Client: My target is a carboxymuconolactone decarboxylase family protein from an unclassified Paenibacillus: METRFIMGKVFPKGYAAVGNLYKVATESSIEMTLQELMYIRASQINKCAFCIDGHTKKARAYGETEQRIYALSAWEDSNLFTEKEKAALALTESITLINKEQLPDSVYREVEKHFSQEEIAELIMAAIMINTFNRVAIATRLIP

My starting design is a 64-residue minibinder: NYLEVLLNLYLKNPDMIYMMHIEELKDSRDFFKEWIKEPGVSEEDRKKAREGIKQAEKLIKEKQ

A model of the two together, with the target as the first chain:
């Protein structure tokens, strides 16, 4: 399987726009370790190998453990993640699988227990950002 | 102007390298290695570029 093309080479303005979204989302008030868990989880759901490779490497650079990464696909049944982290992961899954149940009130209320409205807005945009990158990488067949 | 996009991405968004294809990592590494030799580059930008080169080389090695 070969890469179709490099977006930054073919459509640099579009690639730069996605890069600006990345910058805004990652510079939010949400701690980087939590952001990376969200990014890995969305990338697993979307089956984006390129983004899984990039974000697991970035997560480890920020101090994440291999054991938490291994368990992330089963986060609900794990004691390795805090209730705050689980709320953010549930939100991430709902936004990634938006066409299944949209964003259920039960998920949103759990997020409200741990995050301010501004933080919830930042979580939503982070989840949208990673889904955007997953789509670019998958559509162009980027290989890790 | 692809290489100018790479320059702005690295200097503006240093963590972006984790989301770059190996071809882009090699292009930006090579571009920064030549760019920091230019006499008009600020020391602040040279420092960012050197860190970017170091991280790009690490990721290139891990992907090969």
């Amino acid at each position: 399987m070969e890469t179709r093309f490099i977006m930054g080479k073919v459509f640099p303005k579009g690639y730069a726009a996605v890069g600006n979204l990345y910058k805004v989302a990652t510079e939010s008030s949400i701690e980087m370790t939590l952001q990376e868990l969200m990014y890995i989880r969305a990338s697993q759901i979307n089956k984006c190998a390129f983004c899984i490779d990039g974000h697991t490497k970035k997560a480890r650079a920020y101090g994440e453990t291999e054991q938490r990464i291994y368990a992330l696909s089963a986060w609900e049944d794990s004691n390795l993640f805090t209730e705050k982290e689980k709320a953010a992961l549930a939100l991430t899954e709902s936004i990634t699988l938006i066409n299944k149940e949209q964003l259920p009130d039960s998920v949103y209320r759990e997020v409200e227990k741990h995050f301010s409205q501004e933080e919830i807005a930042e979580l939503i945009m982070a989840a949208i950002m990673i889904n955007t990158f997953n789509r670019v990488a998958i559509a162009t067949r980027l290989i890790p | 102007n692809y290489l100018e996009v790479l320059l702005n991405l690295y200097l503006k968004n240093p963590d972006m390298i984790y989301m770059m294809h190996i071809e882009e990592l090699k292009d930006s590494r090579d571009f920064f290695k030549e760019w920091i030799k230019e006499p008009g580059v600020s020391e602040e930008d040279r420092k960012k570029a050197r860190e970017g080169i170091k991280q790009a080389e690490k990721l290139i090695k891990e992907k090969q």

What does the site look like?

Consultant: All structures and binding changes here are computed, and none is confirmed by measurement. The site is mostly helical. Binder helix 2 sets M16 and M19 against an aromatic patch around target Y22 and F133, while binder D15 hydrogen bonds to target Y22 and Y62. Binder helix 1 lies along the target from G8 to K23. At the edges, binder D27, E62 and K63 form salt bridges with target K9, K57 and D53, respectively.

Client: So if I introduce Y2L/N13I/M19I/K63R into the binder, does binding go down?

Consultant: Yes, predicted binding drops sharply. Binder M19 originally nestles against target Y22, C51, H55 and F133, and branched isoleucine may fit there less well than flexible methionine. The variant has no reliable pose, though, and any of the four mutations could be responsible.

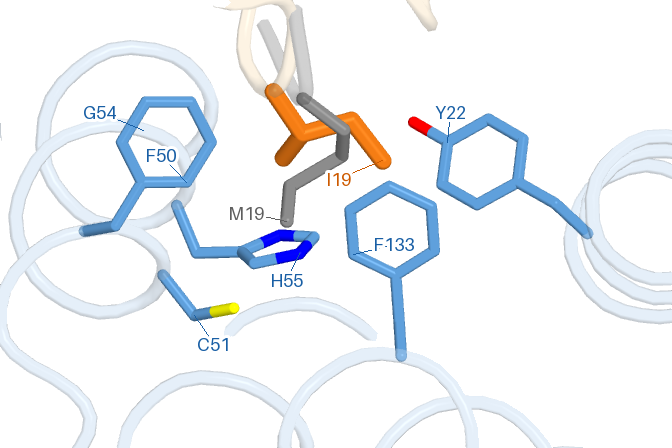
M19I among target Y22, C51, H55 and F133, with the old side chain gray, the new one orange and target residues blue. Throughout, dashed lines are the polar contacts of just the one model drawn; the text goes by what most predictions agree on, which may be fewer bonds.

Client: Would ordering D15N/Y18W/H21L/E62R give me a better binder than I have now?

Consultant: No, a far worse one is predicted, with no dependable placement. Binder D15 sits against target K58, and binder E62 pairs with target K57. Neutralizing one acid and reversing the other's charge probably suits those lysines poorly.

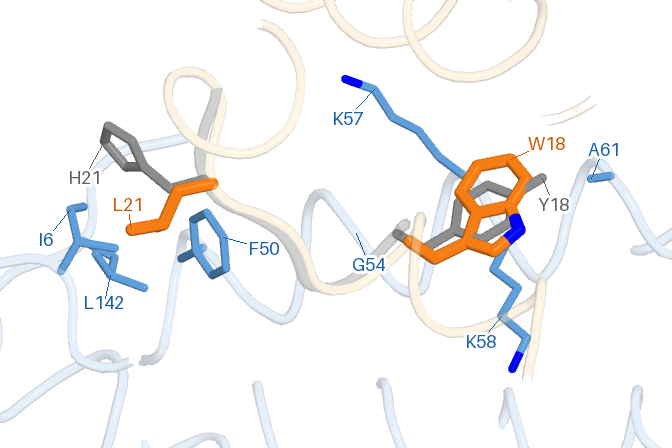
Y18W and H21L, overlaid on the earlier pose, near target I6, K57, K58 and L142.

Client: Does L9I/Y18S/H21K/E24H confer improved recognition of the target?

Consultant: No, modelled recognition worsens greatly. Binder Y18 covers target G54, K57 and K58, while binder H21 rests on target I6 and L142. The new contacts are uncertain, but serine plausibly covers too little, and lysine brings charge to a greasy spot.

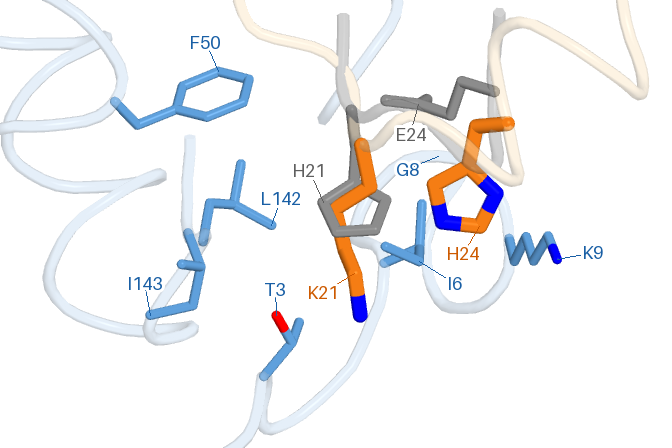
E24H and H21K, overlaid on the earlier pose, near target I6, K9 and L142.

Client: Tag the M16F variant as better, worse or a tie.

Consultant: Worse, by prediction. Binder M16 touches target Y15, Y22 and F133, so another ring seems chemically reasonable. Yet this variant cannot be placed with confidence, and the contacts don't explain the loss.

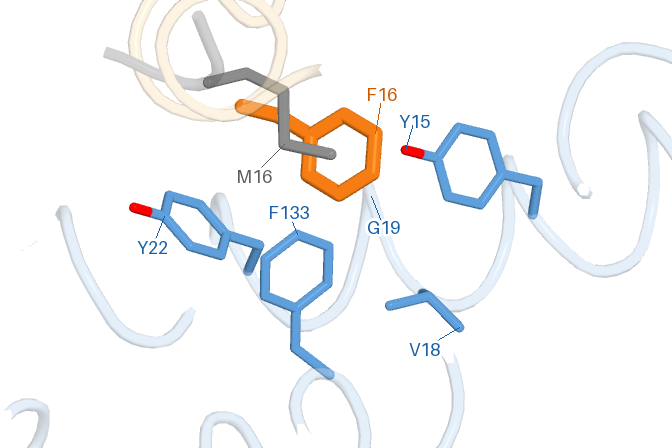
M16F beside target Y15, Y22 and F133.

Client: Is K12Y/Y18K/E24H/E62P tolerated without loss of affinity?

Consultant: No, much of the predicted affinity is lost, and the pose is unresolved. Y18K puts a positive charge where the binder meets target K57 and K58. E62P removes the acid paired with target K57 and may distort binder helix 4.

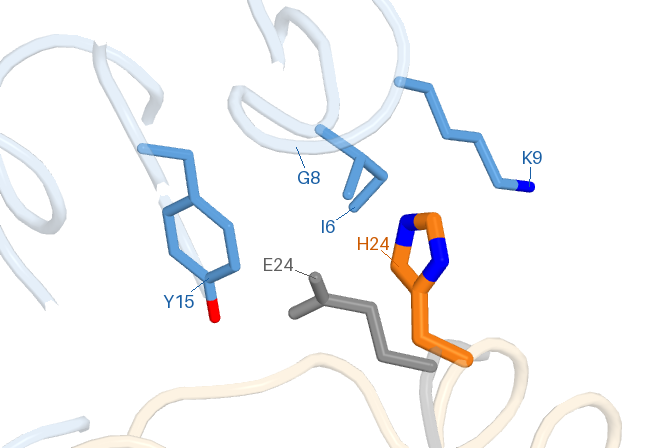
E24H, overlaid on the earlier pose, near target I6, K9 and Y15.

Client: Tell me if Y18W alone compromises binding.

Consultant: Yes, computed binding is severely compromised. The binder's tyrosine lies over target G54, between target K57 and K58. Glycine leaves a shallow hollow on a helix, which may not suit the larger indole, although there is no trustworthy pose to show that.

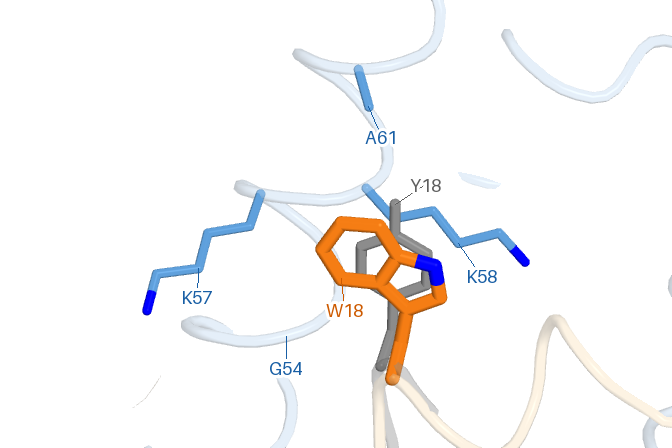
Y18W beside target G54, K57, K58 and A61.

Client: If I introduce Y2F/D15G/M20L/E62K, does binding go down?

Consultant: Yes, it is expected to fall steeply, with no clear pose. Glycine lacks the side chain that binder D15 sets against target K58 and Y62, and it may loosen binder helix 2. E62K could also turn attraction to target K57 into repulsion.

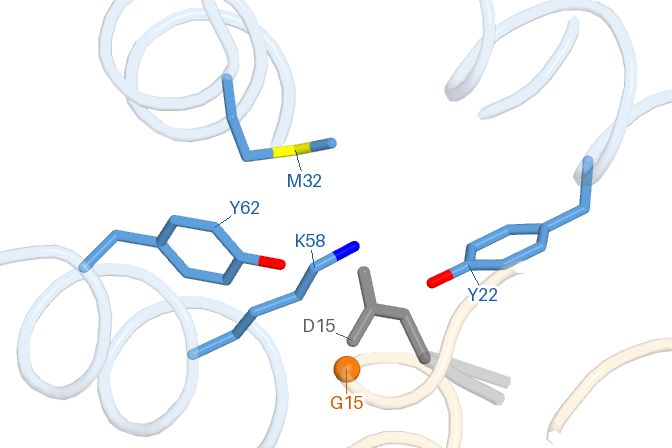
D15G near target Y22, K58 and Y62.

Client: Would ordering Y2S/K12Y/M20L/H21S get me a better binder?

Consultant: No, a worse one in the predictions. Binder S2 keeps the contact with target K9 but loses target G8, and binder Y12 and L20 only graze the surface. H21S trades target I6 and L142 for target F50. Thinner packing overall is a plausible cause.

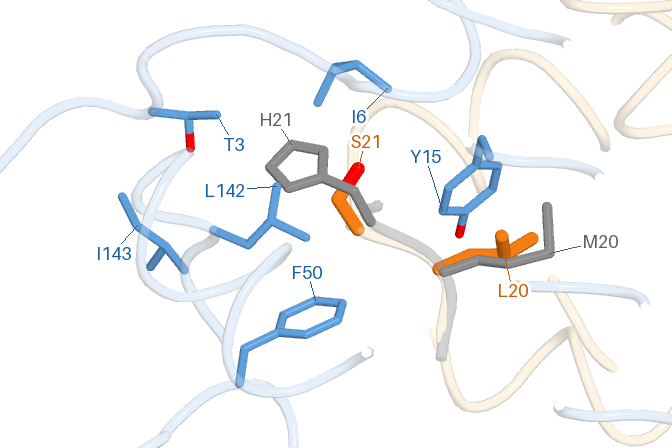
H21S and M20L near target I6, Y15, F50 and L142.

Client: Does D15K/Y18R/M20F/E62D improve recognition?

Consultant: No, predicted recognition is far poorer. No reliable pose emerges, but binder positions 15 and 18 both start out against target K58, so making both positive probably repels that lysine.

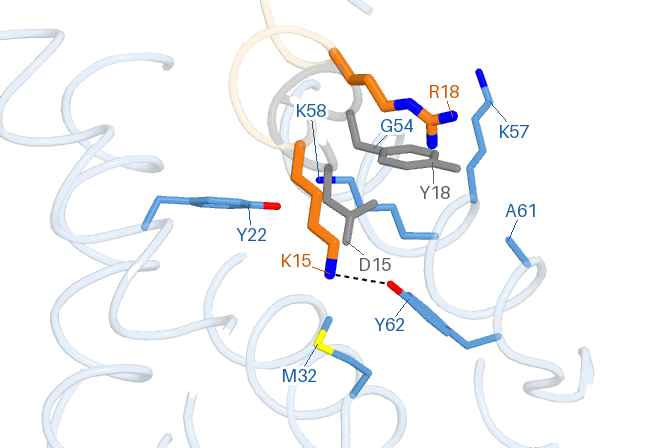
D15K and Y18R near target K57, K58 and Y62.

Client: How would you tag D15A: better, worse or a tie?

Consultant: Worse, by a wide computed margin, and its placement is uncertain. Alanine favors helices, so I suspect the loss comes from the missing carboxylate, which can accept a hydrogen bond from target Y62 and offset the charge of target K58. The starting design is still the running best.

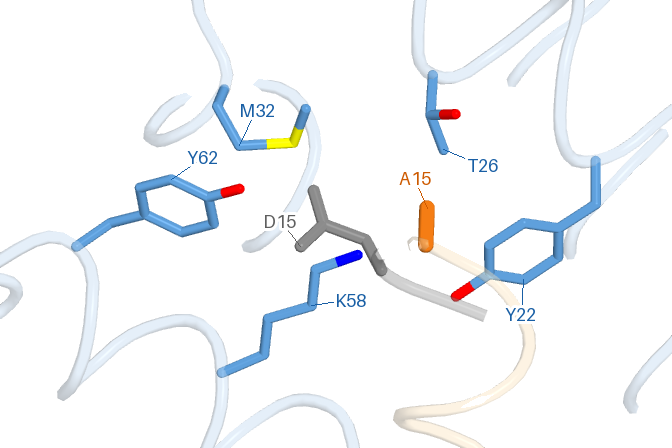
D15A near target Y22, K58 and Y62.

Client: Is L59Q tolerated without loss of affinity?

Consultant: Yes, and predicted affinity even improves, making this the running best. In binder helix 4, L59 only brushes target K57, and glutamine makes no lasting contact. Elsewhere, binder V5 gains packing with target A16, and binder N13 and H21 gain hydrogen bonds to target T26 and T3, respectively, while binder M16 loses target Y15. The benefit seems indirect, perhaps a small shift in how the binder sits.

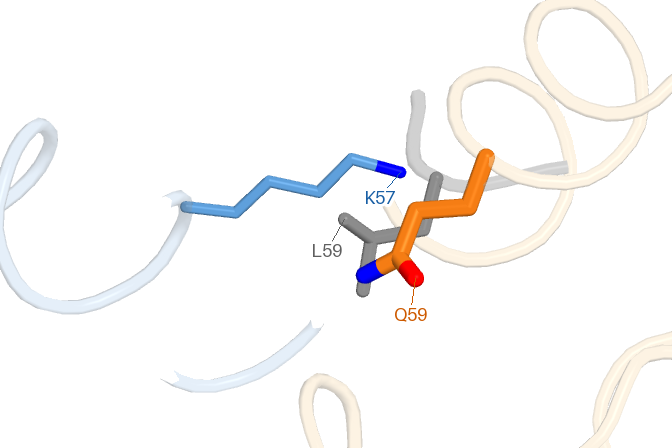
L59Q beside target K57.

Client: Building on that, tell me if Y2R/D15S/M20L/Q59L compromises binding.

Consultant: Yes, modelled binding suffers badly, leaving no dependable pose. In the running best, binder D15 has a salt bridge to target K58, which serine cannot supply. Y2R also brings positive charge toward target K9, and Q59L undoes the previous step, so the blame may be shared.

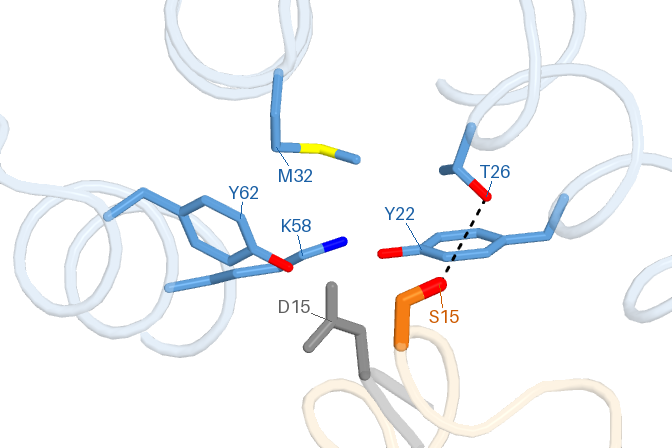
D15S near target Y22, K58 and Y62.

Client: So if I introduce D15E/S28V/R46K/K63R, does binding go down?

Consultant: Yes, the prediction is a drop. Binder E15 keeps the bonds to target K58 and Y62, but K63R loses the salt bridge to target D53. Binder positions 28 and 46 stay off the interface. Binder H21 and E23 also lose contacts, and these losses may outweigh new packing by binder V5 and M19.

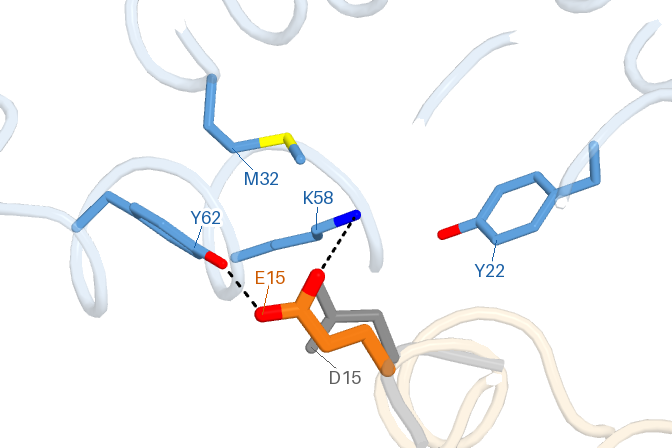
D15E near target Y22, K58 and Y62.

Client: Would ordering K12E/N13W/M19S/E24L give me a better binder?

Consultant: No, expect a far worse binder, with an unresolved pose. The side chains of tryptophan and leucine are poor substitutes for binder N13 and E24, which hydrogen bond to target T26 and Y15, respectively. M19S probably also leaves the aromatic patch underfilled.

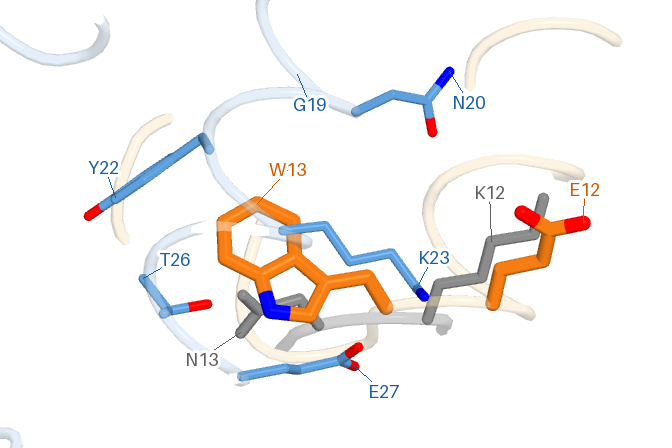
N13W and K12E near target Y22, K23, T26 and E27.

Client: Does K12F/N13I/M16L/E23K confer better recognition?

Consultant: No, computed recognition worsens greatly. E23K replaces a salt bridge to target K9 with two neighboring positive charges, N13I loses the hydrogen bond to target T26, and binder F12 hardly reaches target K23. Binder L16 adds contact with target F133, but extra packing apparently cannot make up for the lost polar pairings.

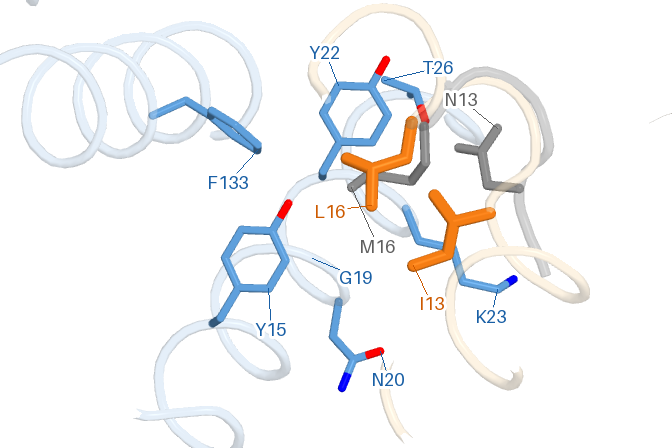
N13I and M16L near target Y22, K23, T26 and F133.

Client: Tag Y18W, now alongside binder Q59, as better, worse or a tie.

Consultant: Far worse again, as predicted. This time there is a pose: tryptophan keeps contact with target K57 and K58 and adds target A61. Binder M19 gains target G54, while binder H21 loses its hydrogen bond to target T3. Those changes hardly explain so large a loss, but they show that touching more residues need not help.

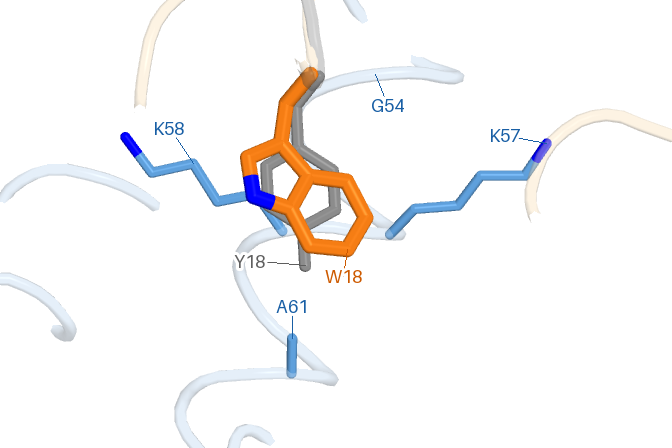
Y18W beside target G54, K57, K58 and A61.

Client: Is Y2H/Y18W/M19E/E23P tolerated without losing affinity?

Consultant: No, predicted affinity falls heavily, and the placement is unclear. Besides carrying Y18W, the variant puts an acid where binder M19 meets target Y22 and F133, and burying charge is usually costly. E23P removes the partner of target K9 and may disturb binder helix 3.

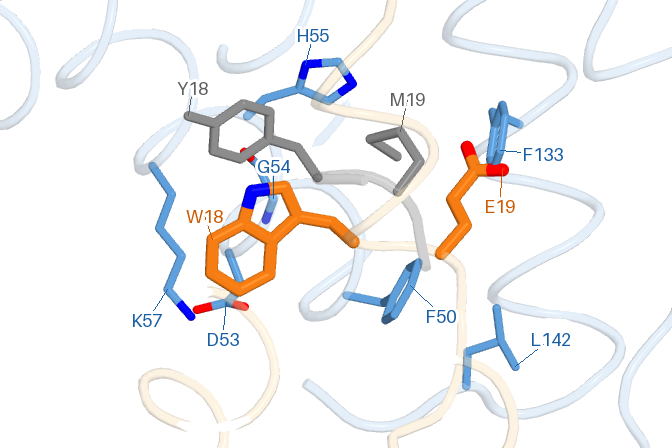
M19E and Y18W, overlaid on the earlier pose, near target G54, H55, K57 and F133.

Client: Tell me if M16F/S28M/Q55M/Q59L compromises binding.

Consultant: It doesn't; predicted binding strengthens, and this becomes the running best. Where binder M16 touches only target Y22, phenylalanine reaches target Y15, Y22 and F133. Binder M28 and M55 make no steady contact, and the restored binder L59 just skims target K57.

The aromatic packing is attractive, but M16F alone makes the starting design worse. That variant differs from this one only by S28M/Q55M, so one or both methionines matter, perhaps by stabilizing the fold that presents the ring.

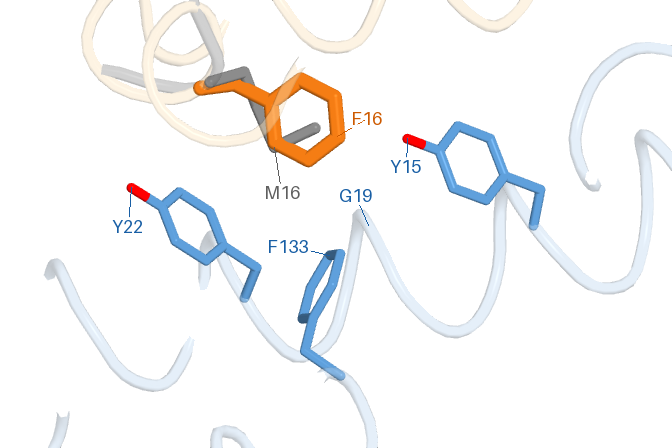
M16F among target Y15, G19, Y22 and F133.

Client: Which design comes out best overall?

Consultant: That one, which is predicted to bind far better than the start. It carries M16F/S28M/Q55M, with position 59 back to leucine: NYLEVLLNLYLKNPDFIYMMHIEELKDMRDFFKEWIKEPGVSEEDRKKAREGIKMAEKLIKEKQ

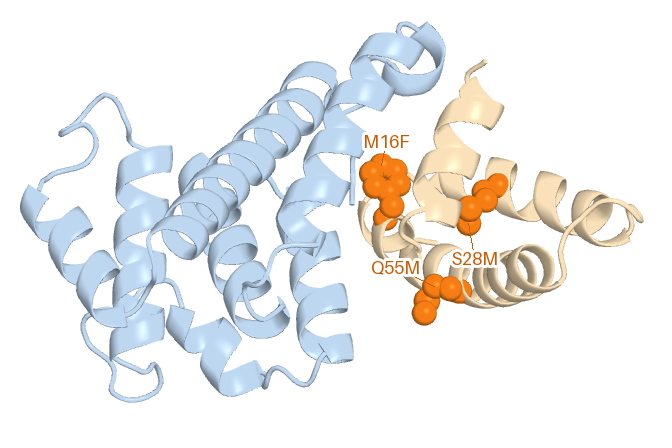
The final complex, with the target pale blue, the binder pale orange and the M16F/S28M/Q55M side chains as orange spheres.

Client: What does this target want from a binder?

Consultant: The predictions favor an interface centered on binder helix 2. Position 15 suits an acid facing target K58 and Y62, and position 18 suits tyrosine over target G54; single mutations support both choices. Binder M19 and F16 supply hydrophobic packing against target Y22 and F133, though phenylalanine is favored only in the company of binder M28 and M55.

Around that center, the evidence comes from combined mutations and is less certain. It favors packing by binder Y2, L9 and H21, and hydrogen bonds from binder N13 and E24 to target T26 and Y15. It also favors matched charges: binder E23 and D27 with target K9, binder E62 with target K57, and binder K63 with target D53.

On the binder, the predictions argue against tryptophan at 18, losing the acid at 15, small polar or charged residues at 19, prolines in helices, and positive charges facing the target's lysines. Positions off the interface deserve attention too, since both improving steps change residues that hardly touch the target, if at all.